# A minibinder against glutamyl-tRNA amidotransferase

The surface this binder covers is mostly one helix, where exposed leucines sit among arginine, lysine and small polar side chains, together with the loop that follows and the edge of a neighbouring helix. It belongs to a glutamyl-tRNA amidotransferase from Bacteroidota, possibly a single domain of that protein. The binder has 68 residues and meets it with its first two helices.

Target sequence: MSLEERINNDIKAAMMAKEKVRLEALRAIKSAILLAKTDGEHKDSLSAEVEMKILQKQYKQRKDAADQYISAGRQELADKELEEAKFIEEYLPKMMSDEELTAELKKIIEQVGAKAPSDMGKVMGVATKALAGKADGKAISEKVKSLLA

Starting binder: MITRRQFRRLIEALLAMANALPDERAAEAIYRAAEELADARERGDGRLFRRLFRRYERLVRRFRRARQ

This is the structural model for those sequences.
């Protein structure tokens, strides 16, 4: 099920359940998806990378707004932003543990026949694609460097 | 005929309209309209896209005039 289909289904559910804060978060995601489509070709669906960036941006905006409200002494407004952020976070992939990341990267290194640090580009090309949204890009690169050393 | 910029502007106007509506069901109808328009463009259904574009352009104009 695509992110867009999942969002549409969850909007219907939130409306039926009268979950106002969840609905607001979901509509923000849907709005961002619709706007992103205005930049693409007629027949192209959004890539998983673009969808991930949309979710991460929506999440960060709420966290930043909450921080600003807290510093201004407006905890009740911050709490609303944090609640929206929690609903958005449900659509972000769970991040891999260090052990899971290491195991997966070892498989990728073996698959591409990487044996030395000079092969890092080959590994990174496969790893960033395979692990998009499951691990931070910095974490991937640091672990690959460690494994090929 | 209908440019990417015109499409983007109409989507933005529909989303702003939905955000301004206090009625949740009315707002949802406008979100669905924006989705319908984008889907027609994505599928390459030019006839439907142009029809929906003109329909929703008129809707936005009426909404804006009603607020003046």
């Amino acid at each position: 099920m695509s992110l867009e289909e999942r969002i549409n289904n969850d909007i219907k559910a939130a409306m039926m359940a009268k979950e106002k804060v969840r609905l607001e978060a979901l509509r923000a995601i849907k709005s961002a998806i619709l706007l992103a489509k205005t930049d693409g070709e007629h027949k192209d669906s959004l890539s998983a990378e673009v969808e991930m960036k949309i979710l991460q941006k929506q999440y960060k905006q709420r966290k930043d707004a909450a921080d600003q409200y807290i510093s201004a002494g407006r905890q009740e407004l911050a709490d609303k932003e944090l609640e929206e952020a929690k609903f958005i976070e449900e659509y972000l992939p769970k991040m891999m543990s260090d052990e899971e990341l290491t195991a997966e990267l070892k498989k990728i290194i073996e698959q591409v026949g990487a044996k030395a640090p000079s092969d890092m580009g080959k590994v990174m090309g496969v790893a960033t694609k395979a692990l998009a949204g499951k691990a931070d890009g910095k974490a991937i690169s640091e672990k690959v460097k460690s494994l090929l050393a | 005929m209908i440019t990417r910029r015109q499409f983007r502007r109409l989507i933005e106007a529909l989303l702003a309209m939905a955000n301004a509506l206090p009625d949740e069901r009315a707002a949802e109808a406008i979100y669905r309209a924006a989705e319908e328009l984008a889907d027609a463009r994505e599928r390459g259904d030019g006839r439907l896209f142009r029809r929906l574009f003109r329909r929703y352009e008129r809707l936005v104009r009426r909404f804006r005039r009603a607020r003046q």

Every structure and outcome here is a computer prediction, with no laboratory measurement behind it. Each design adds mutations to the running best, initially the starting binder, and is compared with it.

## Along the two binder helices

Q: Does Glu28Lys+Glu42Phe make this a weaker binder in the prediction?

A: Yes, far weaker, with no reliable bound structure. In the binder's second helix, Glu28 lies against target Met15 and forms a salt bridge with target Arg27, while Glu42 pairs with target Lys37 and touches target His42. The mutations remove both acids and put a positive charge near the arginine. Either change could be responsible.

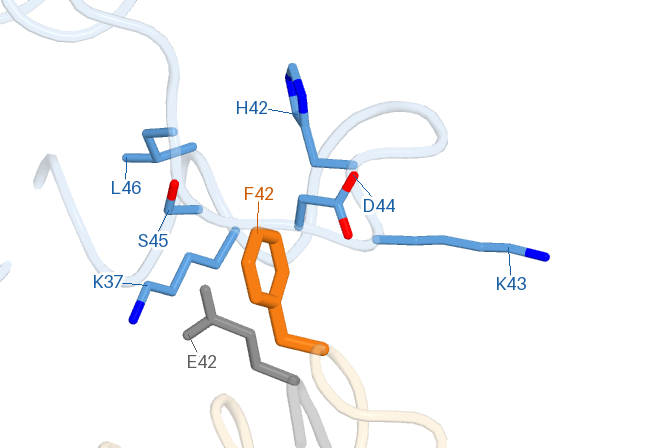
Glu42Phe near target Lys37 and His42, with the old side chain gray, the new one orange and target residues blue. Here and below, any dashes link polar atoms that lie close in one sampled model; the text goes by what most predictions agree on, which may be fewer bonds.

Q: Could Arg4Asn weaken the interaction?

A: Yes, it is predicted to weaken it greatly. Arg4, early in the binder's first helix, rests on target Thr38 and Asp39; with asparagine, the binder finds no dependable position. A long, positive side chain may suit this acidic end of the target helix better than a short, neutral one.

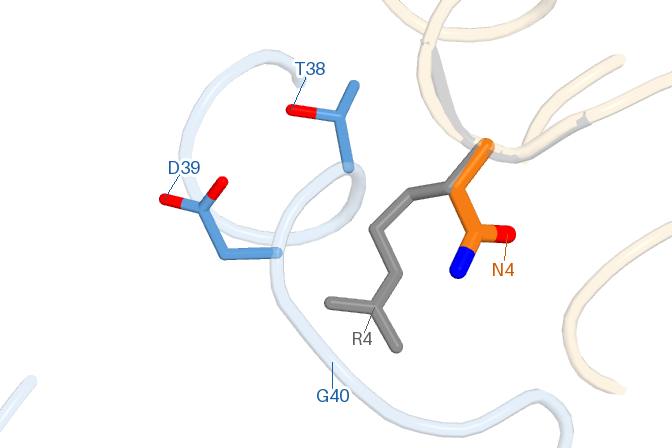
Arg4Asn laid onto the earlier design's pose, beside target Thr38, Asp39 and Gly40.

Q: What is the predicted effect of Tyr31Phe on binding?

A: Positive, and this becomes the running best. Both rings, in the binder's second helix, lie against target Arg27, so the contacts do not explain the gain. Perhaps the tyrosine hydroxyl is costly to shield from water without a hydrogen-bonding partner.

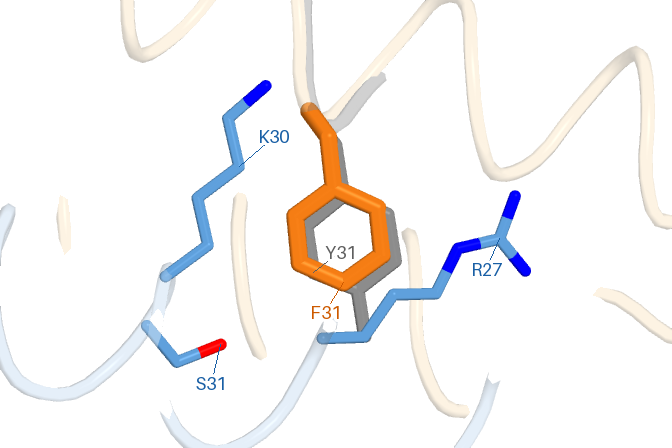
Tyr31Phe beside target Arg27, Lys30 and Ser31.

## The loop after the second helix

Q: Does Gly44Glu lower the predicted affinity?

A: No, it stays about the same, and the mutation is not kept. Neither residue at this binder loop position holds a steady contact with the target. Nearby, binder Glu42 loses a hydrogen bond to the backbone of target Ser45, at no evident cost.

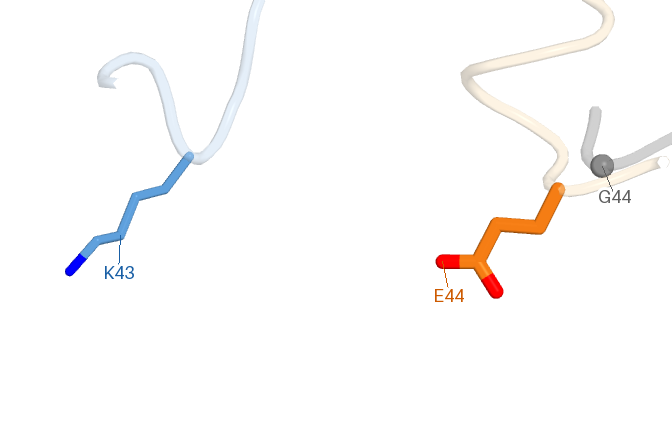
Gly44Glu near target Lys43.

Q: Could Gly44Asp weaken the interaction?

A: Unlikely; it is predicted to strengthen it, and joins Tyr31Phe in the running best. Aspartate makes no lasting target contact either, leaving the gain unexplained. Charge alone seems insufficient, since glutamate brings no benefit. The shorter side chain might favor a useful loop shape.

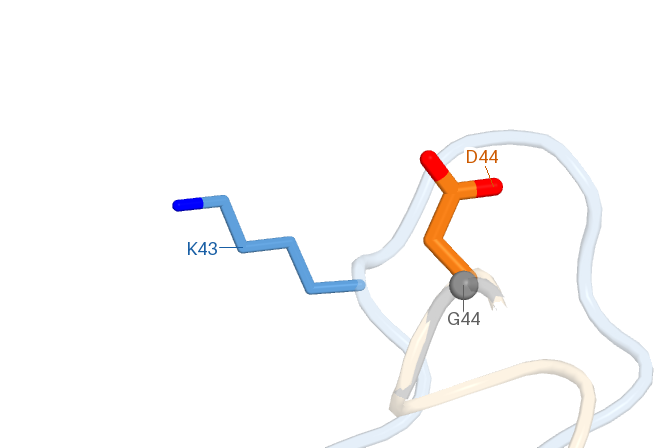
Gly44Asp near target Lys43.

## Around target Thr38 and Leu34

Q: What is the computed effect of Arg4Gln+Phe7Tyr?

A: Negative, by a wide margin. In the running best, binder Arg4 only grazes target Asp39, Gly40 and Glu41, whereas Gln4 hydrogen-bonds to the backbone of target Thr38. Either ring at binder position 7 lies on Thr38, and binder Phe31 gains contact with target Lys30. These additions do not account for the decline. Losing a positive charge near two target acids would fit the Arg4Asn result, but the mutations are not separated here.

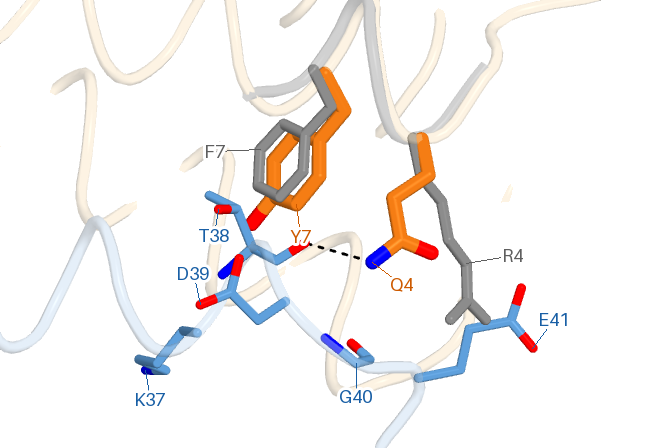
Arg4Gln+Phe7Tyr beside target Thr38, Asp39, Gly40 and Glu41.

Q: Does Glu35Val make the modelled binding weaker?

A: Yes, much weaker, and no trustworthy complex emerges. From the binder's second helix, Glu35 hydrogen-bonds to target Asn8 and lies along target Lys30, forming a salt bridge. Valine can make neither polar interaction and is less comfortable in a helix. Those costs apparently outweigh any relief from removing an acid near target Glu4.

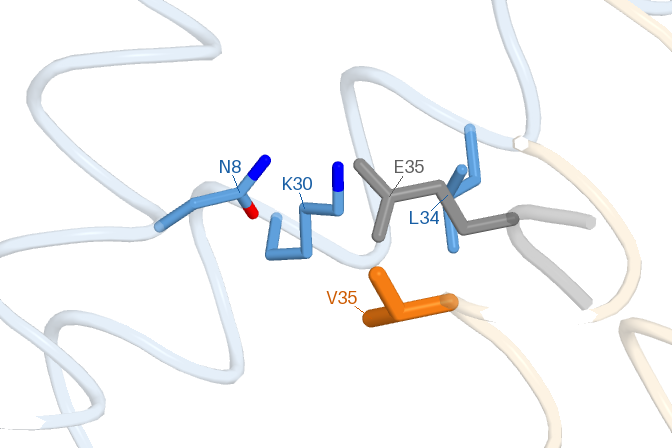
Glu35Val among target Asn8, Lys30 and Leu34.

Q: Could Ala34Asn weaken the interaction?

A: Yes, a large loss is expected, with the binder's placement left uncertain. Binder Ala34 only brushes target Leu34, but a light contact need not mean spare room. Asparagine is larger, polar and a poorer helix former, any of which might hurt beside a leucine.

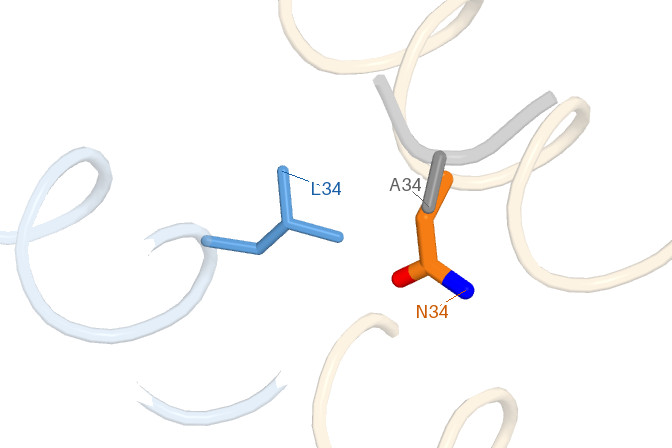
Ala34Asn facing target Leu34.

Q: How does Ala34Lys+Glu35Asp affect predicted binding?

A: Negatively, and strongly so; there is no convincing bound arrangement. Lysine puts a long, charged chain where alanine just reaches target Leu34. Aspartate keeps the charge of binder Glu35 but may fall short of target Lys30 and Asn8. Neither mutation can be singled out.

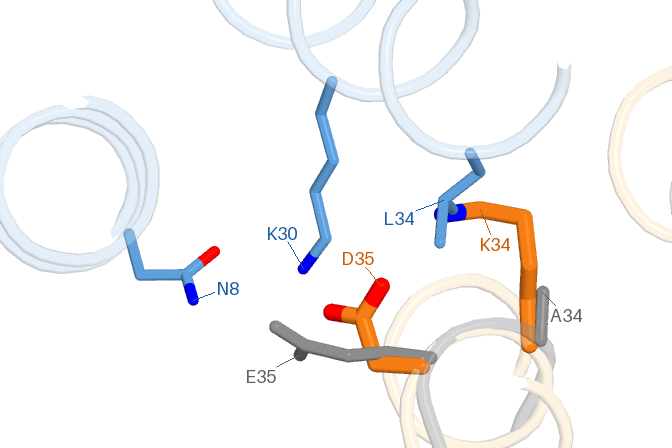
Ala34Lys+Glu35Asp laid onto the earlier design's pose, near target Asn8, Lys30 and Leu34.

Q: Is Phe7Met predicted to make this a weaker binder?

A: Yes, far weaker. Methionine still rests on target Thr38, as phenylalanine does, but binder Ile11, one helical turn along, loses contact with target Leu34. A rigid aromatic ring may support the local packing better than a flexible chain.

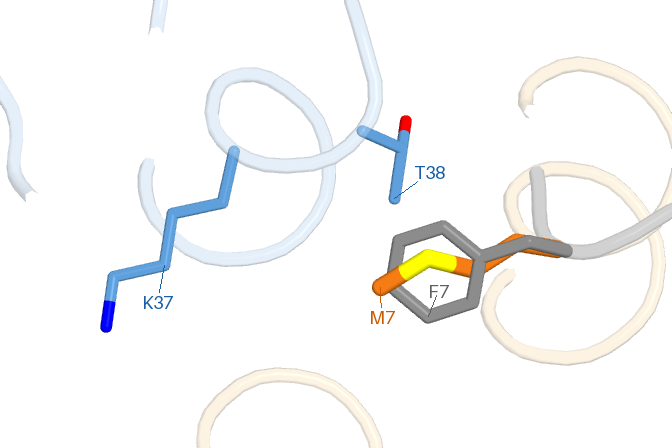
Phe7Met beside target Lys37 and Thr38.

## From target Arg27 to Lys37

Q: Could Ala27Gln+Ala34Leu weaken the interaction?

A: Yes, severely in the prediction, which yields no reliable docking. These alanines in the binder's second helix skim target Arg27 and Leu34, respectively. All three replacements of binder Ala34 are larger and appear in much poorer designs, whether polar, charged or hydrophobic. That suggests limited space, although only asparagine is tested alone, and Gln27 could contribute here.

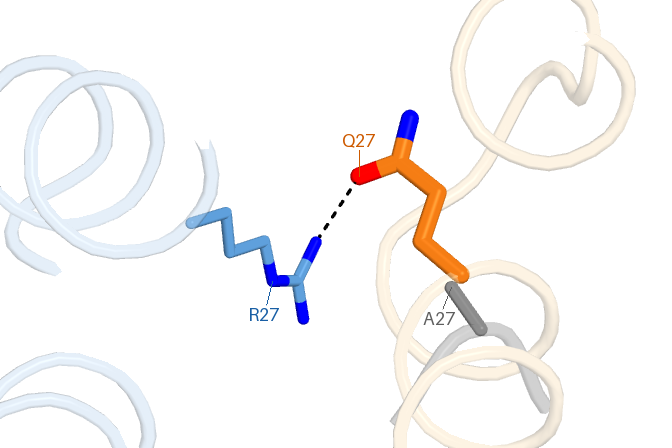
Ala27Gln beside target Arg27.

Q: What is the predicted effect of Glu24Ser+Glu28Arg?

A: Strongly negative, with no settled binding position. Binder Glu24 touches target Leu23 and makes a backbone hydrogen bond with target Arg27, while binder Glu28 contacts target Met15 and pairs with that same arginine. Removing two acids and adding a positive charge plausibly repels Arg27. This echoes the design containing Glu28Lys, though neither isolates position 28.

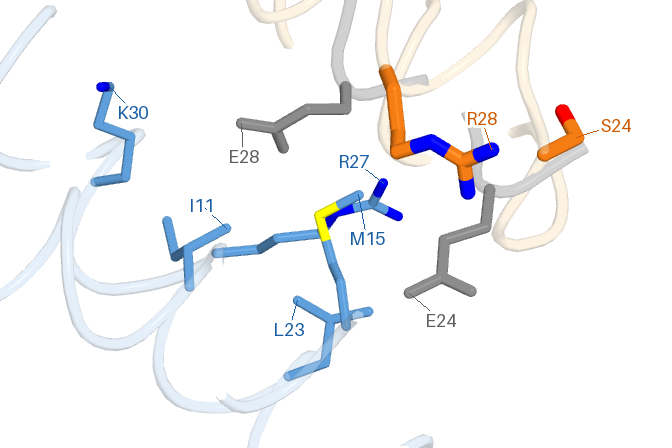
Glu24Ser+Glu28Arg near target Met15, Leu23 and Arg27.

Q: Does Asn19Leu+Ala38Ile weaken the computed binding?

A: No, it strengthens it, and both mutations enter the running best. In the binder's first helix, Asn19 has no steady partner, but Leu19 lies against target Arg27. In the second, Ala38 scarcely reaches target Leu34 and Lys37, while Ile38 packs against both. Arginine and lysine have hydrocarbon stems that can accommodate such nonpolar neighbours.

Binder Leu15 also gains target Leu34, and binder Phe31 gains target Lys30 and Ser31. Three interactions go: binder Ile11 with target Leu34, binder Glu35 with target Asn8, and the salt bridge from binder Glu42 to target Lys37. Broader packing seems to outweigh these losses, with credit belonging to the pair.

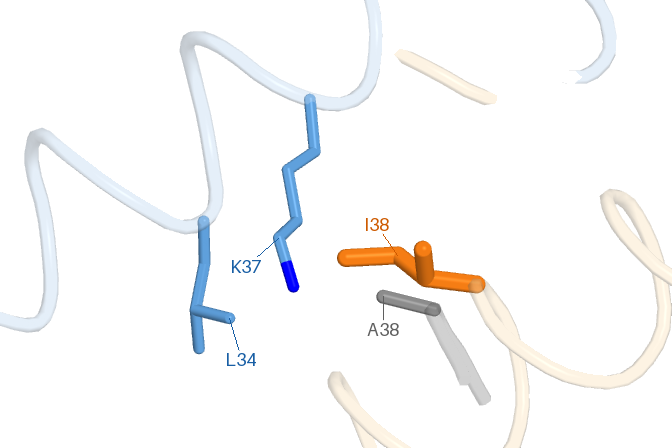
Ala38Ile beside target Leu34 and Lys37.

Q: Could Glu24Gln+Glu28Met weaken the interaction?

A: Yes, it is predicted to, despite added contacts. Binder Glu24 now touches only target Leu23; glutamine keeps that, adds target Met15 and hydrogen-bonds to target Arg27. Binder Glu28 just grazes Met15, whereas methionine packs against it and target Ile11. Elsewhere, binder Leu19 reaches target Ser31 and binder Leu21 makes a backbone hydrogen bond with Arg27, while binder Arg8 loses its packing on target Thr38. Giving up two negative charges near Arg27 may cost more than the new contacts return.

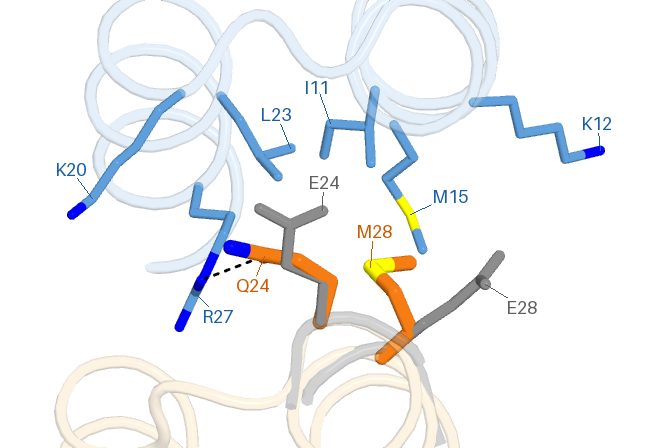
Glu24Gln+Glu28Met among target Ile11, Met15, Leu23 and Arg27.

Q: What is the modelled effect of Phe7Tyr+Glu24Asp?

A: Positive, and the pair is carried forward. Binder Asp24 trades glutamate's contact with target Leu23 for a salt bridge to target Arg27. Binder Tyr7 stays on target Thr38, which binder Ile38 now reaches too. The salt bridge is a plausible cause, though it is not isolated. Tyrosine is tolerated in this setting, which hints that Arg4Gln drove the earlier decline.

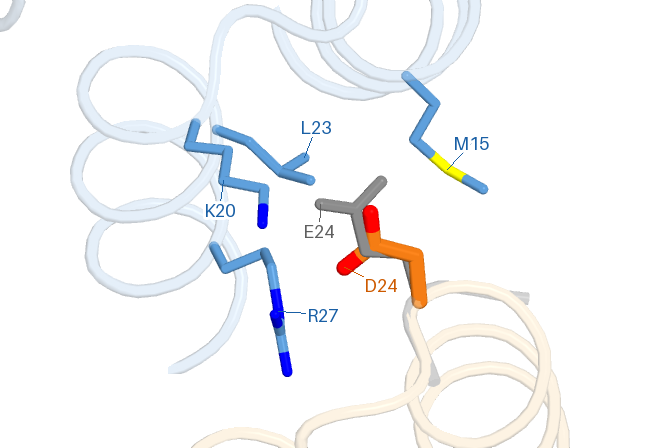
Glu24Asp near target Leu23 and Arg27.

Q: Does Phe31Asp reduce the predicted affinity?

A: Yes, greatly, and the binder has no credible placement. Binder Phe31 spreads across target Arg27, Lys30 and Ser31. An acid might look suitable between two basic residues, but aspartate cannot cover that area, which probably needs a broad, nonpolar face.

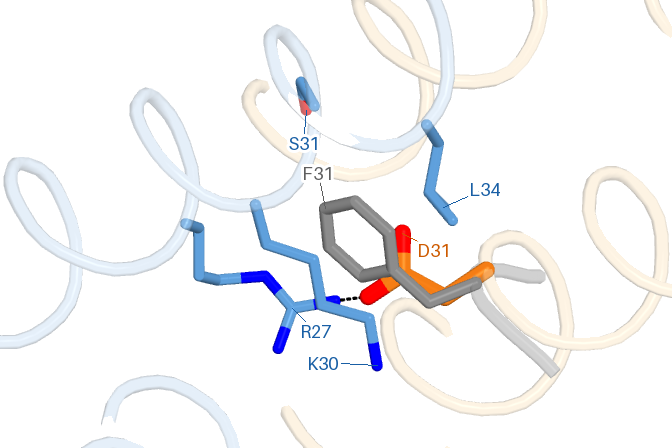
Phe31Asp among target Arg27, Lys30, Ser31 and Leu34.

## The whole interface

The best design overall carries Phe7Tyr+Asn19Leu+Glu24Asp+Tyr31Phe+Ala38Ile+Gly44Asp. It is predicted to bind far better than the starting binder, with a confidently modelled interface.

Final binder: MITRRQYRRLIEALLAMALALPDDRAAEAIFRAAEELIDARERDDGRLFRRLFRRYERLVRRFRRARQ

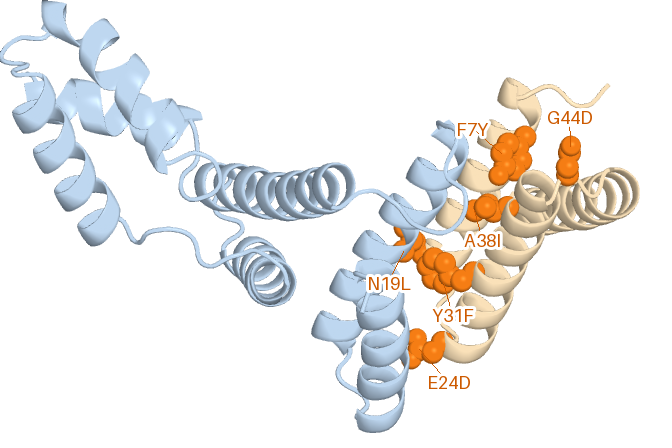
The final complex, with the target pale blue, the binder pale orange and side chains that differ from the start as orange spheres.

The predictions favor a nonpolar strip along the target helix from Arg27 to Thr38. On the binder, that means phenylalanine at 31, leucine at 15, an aromatic ring at 7 and isoleucine at 11, extended by Leu19 and Ile38, which help as a pair.

Around that strip, they favor complementary charge: binder Asp24 for target Arg27, binder Glu35 for target Lys30, and binder Arg8 for target Asp39. They also support keeping binder Arg4 and Glu28, and prefer aspartate at binder position 44 for reasons the contacts do not reveal.

The predictions argue against enlarging binder Ala34, shortening binder Glu35, replacing the rings at 7 or 31 with flexible or charged side chains, and neutralizing or reversing the acids near target Arg27. On this surface, extra contacts are not expected to guarantee a gain when complementary charge is given up to make them.